# A minibinder at the surface of an AIG2-like protein

The starting design is a 78-residue minibinder that rests two helices on its target and tucks its C-terminal tail into a pocket beside them. The target is a gamma-glutamylcyclotransferase AIG2-like domain-containing protein from unclassified Candidatus Aminicenantes. All structures and changes in binding described here come from computation, not experiment.

Target sequence: MLYFAYASNMNSIQMKRWCPASRFLKTVFLEGFRFVYDGFSVTWDGAVGNIVRAETERVWGALYEITEKDRLALDAFEGYPRSYDRKEVEVKDAAGNVHRAMTYVRAGRAAGKPHPDYERVVLDGAKDSRLPEEYVEKFLRVIRM

Starting binder sequence: MRKFTAAERREAFFRAVMLIVELYEKYVGPDSAEEFPEFYQKHKSEYLRAAFLYQVENLDVDPESLEEYNEDKDYVMH

Predicted starting complex, target first:
């Protein structure tokens, strides 16, 4: 099945550890949404990624192929269904091909700062997936050195 | 003795999840009437506590840090 990752699971090292059978396919984007850091996670000591409706914005990320076993692990890591819920989305590649994929989204919460470790995992993942640099600077990078 | 770090909490949570997934596939499986989210919710507290106990025994962490675990807290690794 196809899985769209827009946060820490863009990180290839983490994704391979959590979903051993996963395979990176390509970089894609989801129209009509904006990336935010919101809520709080006790495993990261900070806010984590989410996406919210934003008519003129887009979210960049990684498209993976995953197994049913990989999905069980993701459901648990995402706190499905009580925290993050599954959503079917249509993502596009650079050639304009449309892919139907599952992703994890939750109701918007108070904005917050990511822990530096979480931000580093996300930024390294954005590099792995070769996300547009302007997108990374606008939405993903928060902590300045 | 000290409290768990965030990295230690992530490792414990990772280990608990991977074990619960393996147990579901081995003893329940896709043909069962019990769906994985129900199985996970039923067992997560037990296995998460066990994963923290393993770390206490191996990392010289204060046993009172186990009481900071609360299943109402958001343990997502998103």
């Amino acid at each position: 099945m196809l899985y769209f990752a827009y946060a820490s699971n863009m990180n290839s090292i983490q994704m391979k550890r959590w979903c051993p059978a996963s395979r990176f396919l390509k970089t894609v984007f989801l129209e009509g949404f904006r990336f935010v850091y919101d809520g709080f996670s006790v495993t990261w000591d900070g806010a984590v990624g989410n996406i919210v409706r934003a008519e003129t914005e887009r979210v960049w990320g990684a498209l993976y192929e995953i197994t049913e076993k990989d999905r069980l692990a993701l459901d648990a890591f995402e706190g499905y269904p009580r925290s993050y819920d599954r959503k079917e989305v249509e993502v596009k590649d650079a050639a304009g091909n449309v892919h139907r994929a599952m992703t994890y989204v939750r109701a918007g919460r108070a904005a917050g700062k990511p822990h530096p470790d979480y931000e580093r995992v996300v930024l390294d993942g954005a590099k792995d997936s070769r996300l547009p640099e302007e997108y990374v600077e606008k939405f993903l990078r928060v902590i300045r050195m | 003795m000290r409290k768990f770090t965030a990295a230690e909490r992530r490792e414990a949570f990772f280990r608990a999840v991977m074990l619960i997934v393996e147990l579901y596939e081995k003893y329940v499986g896709p043909d069962s009437a019990e769906e994985f989210p129900e199985f996970y919710q039923k067992h997560k507290s037990e296995y998460l506590r066990a994963a923290f106990l393993y770390q206490v025994e191996n990392l010289d962490v204060d046993p009172e840090s186990l009481e900071e675990y609360n299943e109402d807290k958001d343990y997502v690794m998103h």

The binder's first helix runs from the target's V42–D45 loop, past W18 and F77, to K69. Its second helix meets the target's L72, A76 and Y80. The tail follows the target's S41–W44 stretch and ends near Y6, S8 and E78.

## Round 1: E25F and Y75K

The binder's E25 forms a salt bridge with target K69, and its Y75 lies against target V42 and T43. Replacing both leaves predicted binding about the same. F25 trades the bridge for packing on target K69 and L72, while K75 hydrogen-bonds to target T43 through its backbone. Gains and losses may cancel, and the starting design stays.

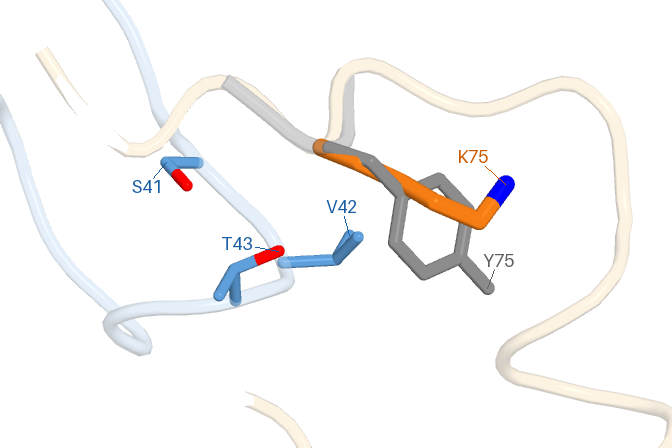
Y75K beside target S41, V42 and T43, with the old side chain gray, the new one orange and target residues blue. Dashes in these pictures mark polar contacts in a single prediction; a bond that most other predictions lack is treated as absent in the text.

## Round 2: A6L, K73L and D74F

Binder A6 touches target D45, K73 touches target V42, and D74 bonds to that valine's backbone and pairs with target R106 and R109. The modelled interaction holds steady. L6 reaches target H115, L73 only grazes V42, and F74 meets target R82. New packing may offset the lost salt bridges.

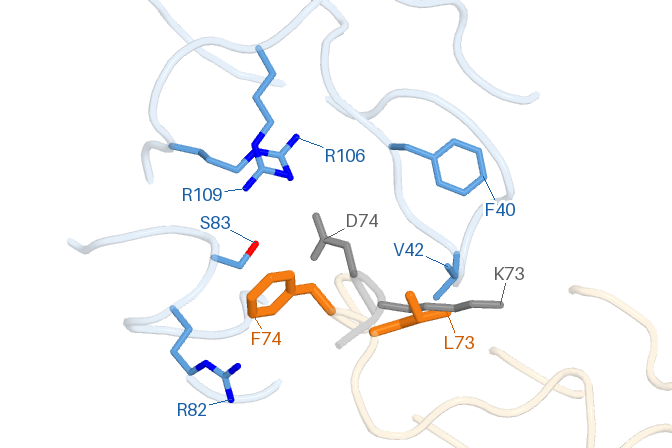
D74F and K73L near target V42, R82, R106 and R109.

## Round 3: Y75F and M77F

Binder Y75 covers target V42 and T43, while M77 nestles among target W18, T43 and F77. Predicted binding hardly moves. Both phenylalanines reproduce the earlier contacts, suggesting that neither the hydroxyl nor the sulfur is essential.

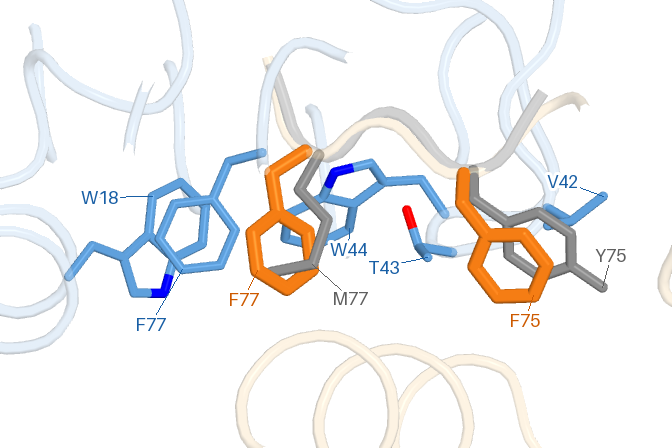
M77F and Y75F among target W18, V42, T43 and F77.

## Round 4: R10I, F14E and M77F

Binder R10 hydrogen-bonds to the target's T43 backbone, F14 lies on target R17, W18 and F77, and M77 shares the last two. This combination is predicted to diminish binding sharply. I10 keeps only target W44, and E14 pairs with R17 but brings charge against aromatic rings. Since M77F was tolerated earlier, the other substitutions are likelier causes.

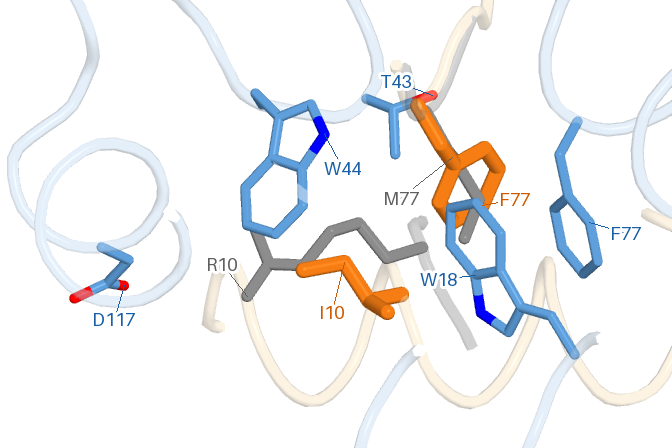
M77F and R10I near target W18, T43, W44 and F77.

## Round 5: E25D and Y75S

Binder E25 pairs with target K69, and Y75 rests on target V42 and T43. With smaller residues at both, the modelled interaction is essentially unchanged. D25 preserves the salt bridge and S75 makes a backbone hydrogen bond to T43, so a ring at 75 appears dispensable.

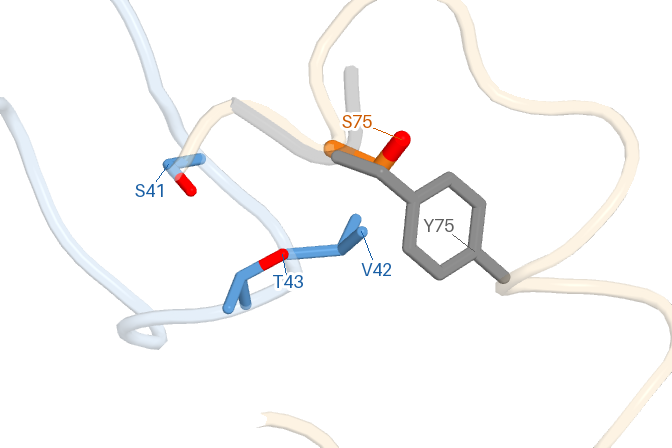
Y75S beside target S41, V42 and T43.

## Round 6: F13S and F36N

Binder F13 contacts target T43 and F77, and F36 covers target L72 and A76. The modelled interaction gets much weaker, and the binder can no longer be placed reliably. Small polar residues probably cannot replace the nonpolar surface these rings supply, though their separate effects are unknown.

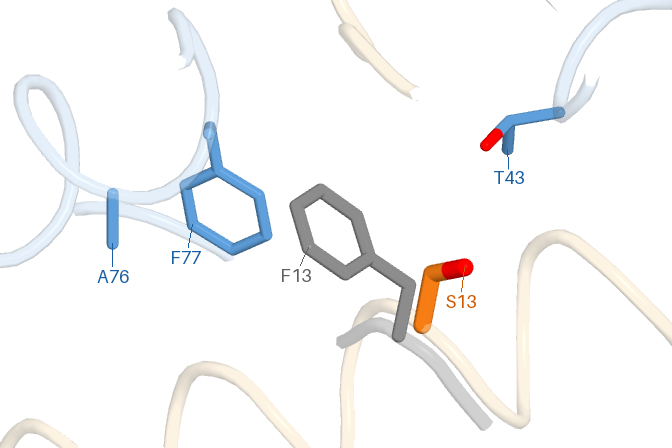
F13S with target T43, A76 and F77.

## Round 7: Y40V and H78T

Binder Y40 leans on target A76. H78 fills the pocket, hydrogen-bonding to target Y6, E78 and the G49 backbone. The pair of substitutions is predicted to diminish binding. V40 scarcely reaches A76, and T78 keeps the bond to E78 but loses Y6 and G49. Both may be too short.

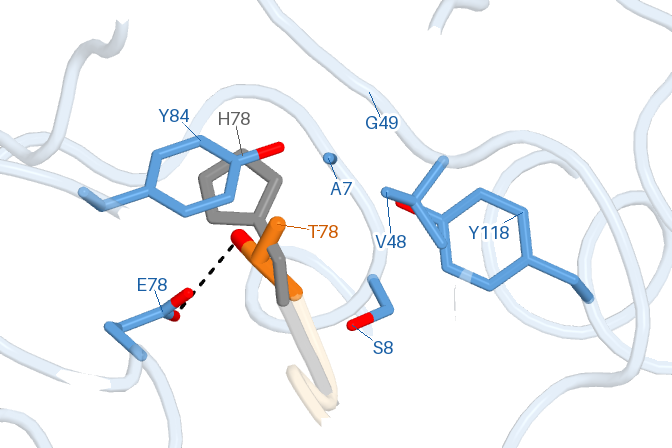
H78T among target S8, V48, G49, E78 and Y84.

## Round 8: E22D and F36Y

Binder E22 forms a salt bridge with target K69, while F36 sits on target L72 and A76. Here the modelled interaction gets weaker. The shorter D22 loses its bridge, and Y36 bonds to the L72 backbone but leaves A76. The new hydrogen bond apparently fails to repay those losses.

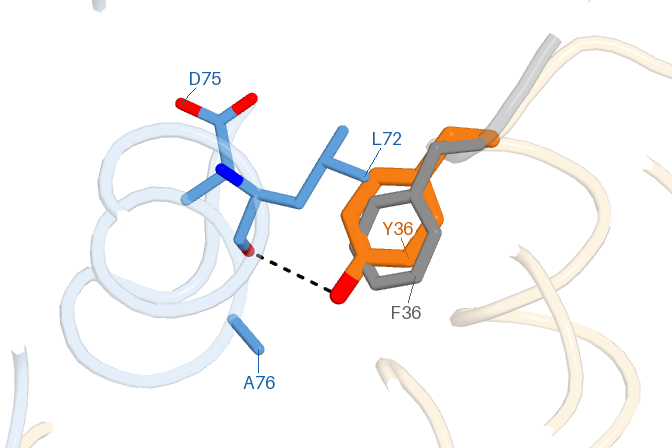
F36Y beside target L72, D75 and A76.

## Round 9: E11I, P37R and Y40Q

The binder's E11 pairs with target R17, P37 touches target Y80, and Y40 touches target A76. Predicted binding falls steeply, with no dependable bound arrangement. Removing a charge pair while making the second helix more polar could be responsible, but there are no contacts to examine.

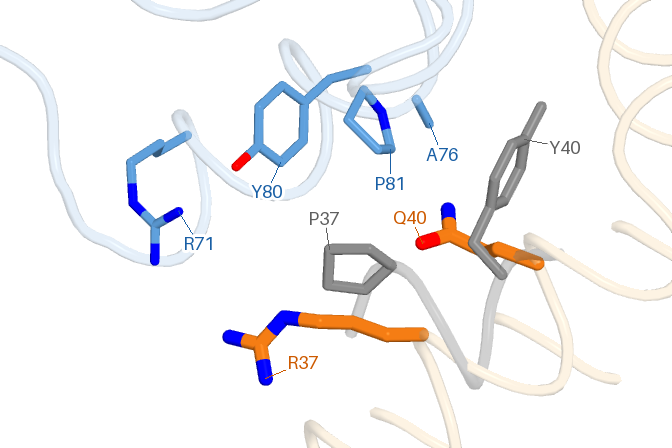
P37R and Y40Q, overlaid on the earlier design's pose, near target R71, A76, Y80 and P81.

## Round 10: F14Y and Y75N

Binder F14 lies across target R17, W18 and F77, and Y75 against target V42 and T43. The change makes little difference to predicted binding. Y14 retains the same partners, presumably because it keeps the ring, while N75 makes only glancing contact.

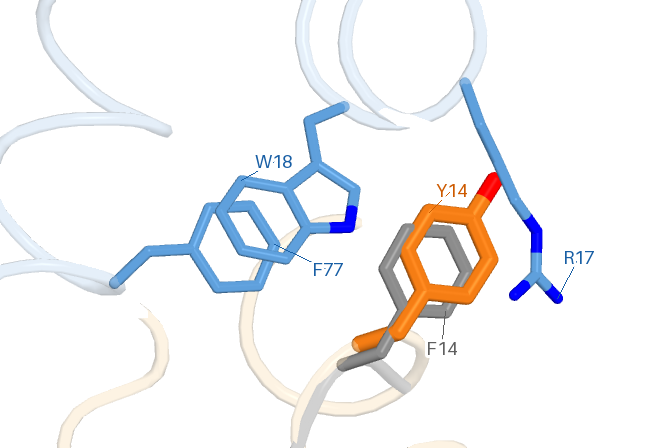
F14Y against target R17, W18 and F77.

## Round 11: A6E, E11D and F36M

Binder A6 adjoins target D45, E11 pairs with target R17, and F36 spans target L72 and A76. The modelled interaction becomes far weaker. D11 keeps its bridge, but M36 loses A76, and E6, although bonded to target H115, sits close to target D45 and D117. Like-charge repulsion may contribute, and binder R9 also loses its bonds to this loop.

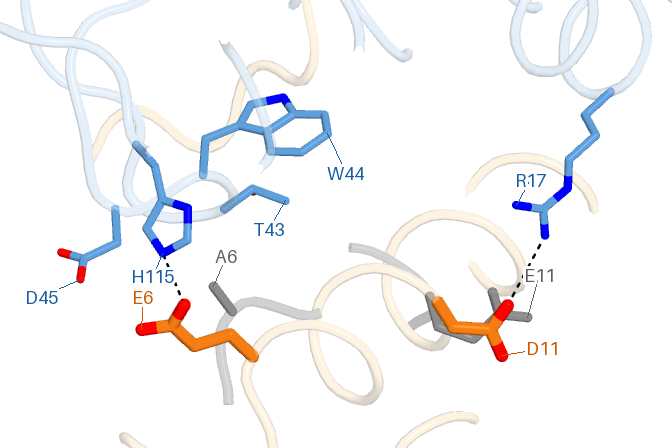
A6E and E11D near target R17, D45 and H115.

## Round 12: F14H and Y40F

Binder F14 contacts target R17, W18 and F77, and Y40 contacts target A76. Predicted binding stays level. H14 gives up W18 but keeps F77 and bonds to the R17 backbone, while F40 still meets A76. Both sites seem to accept alternative rings.

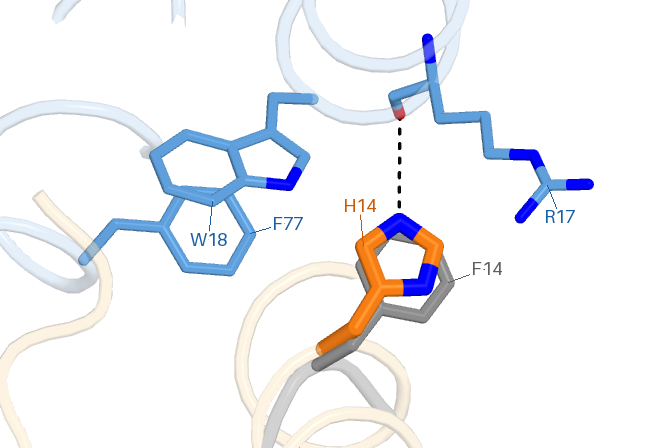
F14H beside target R17, W18 and F77.

## Round 13: P30L and Y75W

Binder P30, in a loop, has no lasting target contact, while Y75 rests on target V42 and T43. Together the substitutions are predicted to boost binding, and this becomes the best design so far. L30 reaches target K69, and W75 keeps the old packing while adding a backbone bond to T43. Extra buried surface may help more than that bond, which K75 and S75 also made, but neither substitution is isolated.

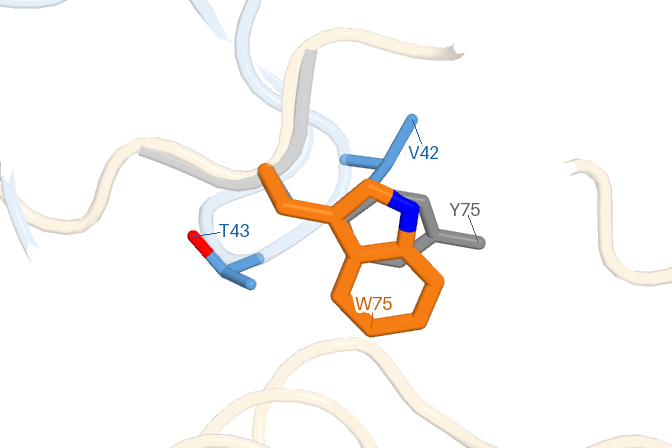
Y75W against target V42 and T43.

## Round 14: F13E, V21A and F36Y

In the best design so far, F13 touches target T43 and F77, V21 touches target K69, L72 and A73, and F36 touches target L72. These substitutions are predicted to diminish binding greatly. Y36 stays on L72, but E13 exchanges its packing for a hydrogen bond to T43, and A21 loses steady contact. Thinning the nonpolar center is the likely cost.

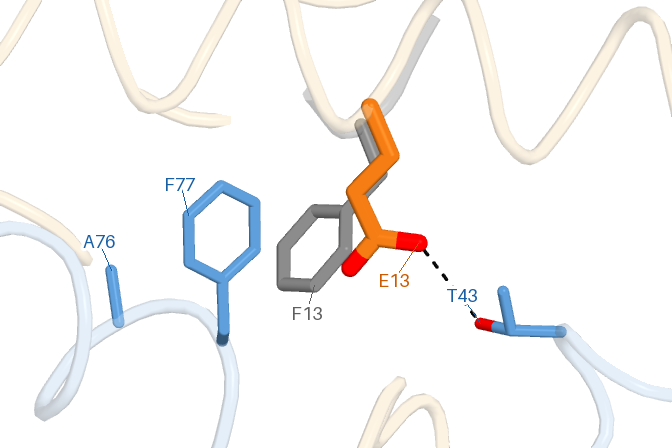
F13E near target T43, A76 and F77.

## Round 15: R10S and H78L

Binder R10 engages target T43 and W44, while H78 hydrogen-bonds within the pocket. The modelled interaction weakens. S10 hardly reaches T43. L78 retains much of the packing, but its side chain cannot bond to target Y6, G49 or E78, suggesting that filling the pocket is only part of histidine's role.

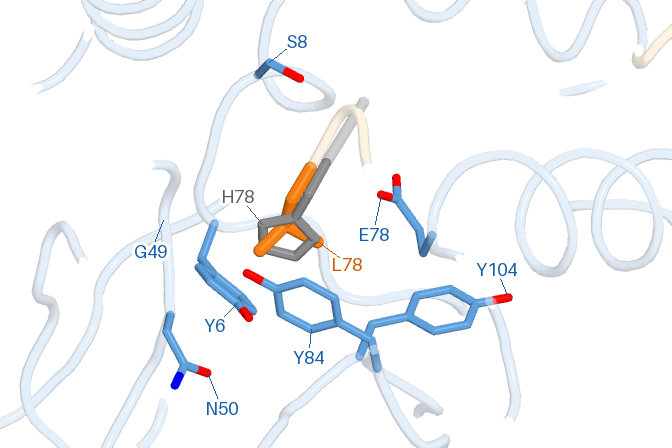
H78L among target Y6, S8, G49, E78 and Y84.

## Round 16: A33P, K73D and V76T

Binder A33 now touches target E68, K73 touches target V42, and V76 lies against target E78 and Y84. The modelled interaction gets stronger, and all three substitutions are carried forward. P33 and D73 keep their partners, while T76 stays on Y84 and adds a hydrogen bond to the E78 backbone. That bond is a plausible contributor, though the credit cannot be divided.

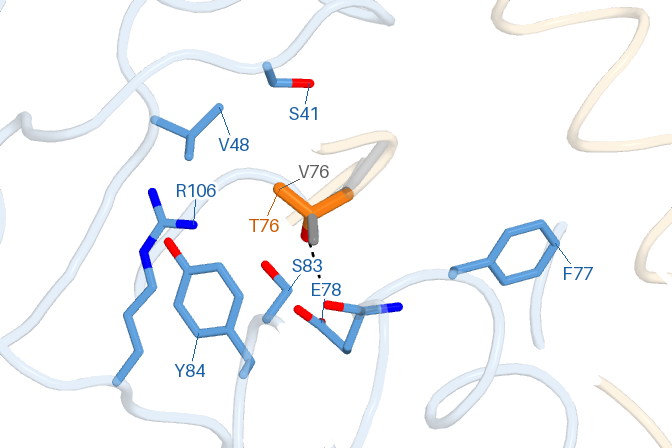
V76T near target S41, E78 and Y84.

## Round 17: F14V, V21L and F36L

Binder F14 contacts target R17, W18 and F77, V21 contacts target K69, L72 and A73, and F36 contacts target L72 and A76. The set is predicted to diminish binding markedly. V14 loses W18, L21 shifts to A73 and A76, and L36 keeps only L72. All remain hydrophobic, so shape probably matters as well as greasiness.

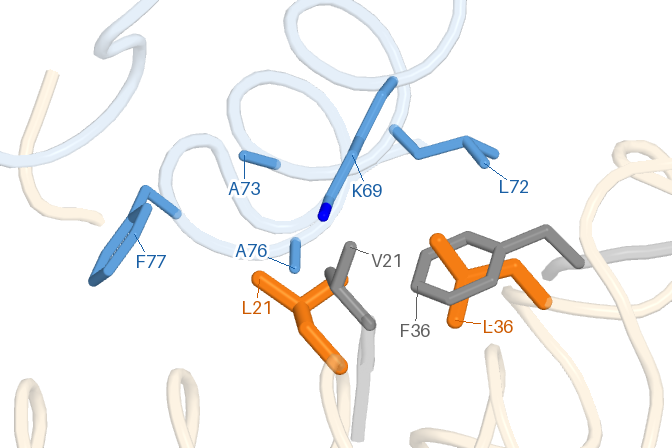
V21L and F36L against target K69, L72, A73 and A76.

## The resulting design

The best design overall comes from round 16 and carries P30L, A33P, K73D, Y75W and V76T. It is predicted to bind more strongly than the start, with a confidently modelled interface, although L30 no longer shows steady contact with target K69.

Final binder sequence: MRKFTAAERREAFFRAVMLIVELYEKYVGLDSPEEFPEFYQKHKSEYLRAAFLYQVENLDVDPESLEEYNEDDDWTMH

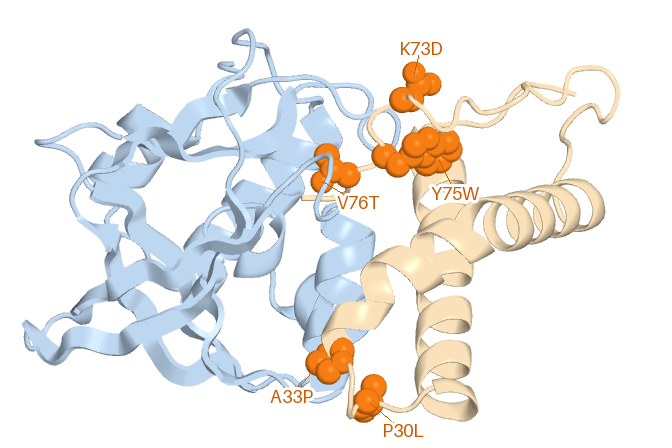
The final complex, with the target pale blue, the binder pale orange and side chains that differ from the start as orange spheres.

## What this target wants from a binder

The predictions favor a closely fitted nonpolar face over target W18, L72, A76 and F77: binder F13, V21 and F36, with rings at 14 and 40. Every variant replacing F36 fares worse, though always alongside other substitutions. Around this center, they favor keeping binder R10 on the target's T43 loop and acidic residues facing target R17 and K69.

In the tail, the predictions favor histidine at 78 for its shape and hydrogen bonds, and methionine or phenylalanine at 77. Position 75 is permissive, and the best design combines tryptophan there with aspartate at 73 and threonine at 76.

The changes to avoid, judging from these combined substitutions, are small or charged residues in the nonpolar center, aliphatic replacements for its rings, loss of the terminal histidine, and an acid at binder position 6 beside target D45 and D117.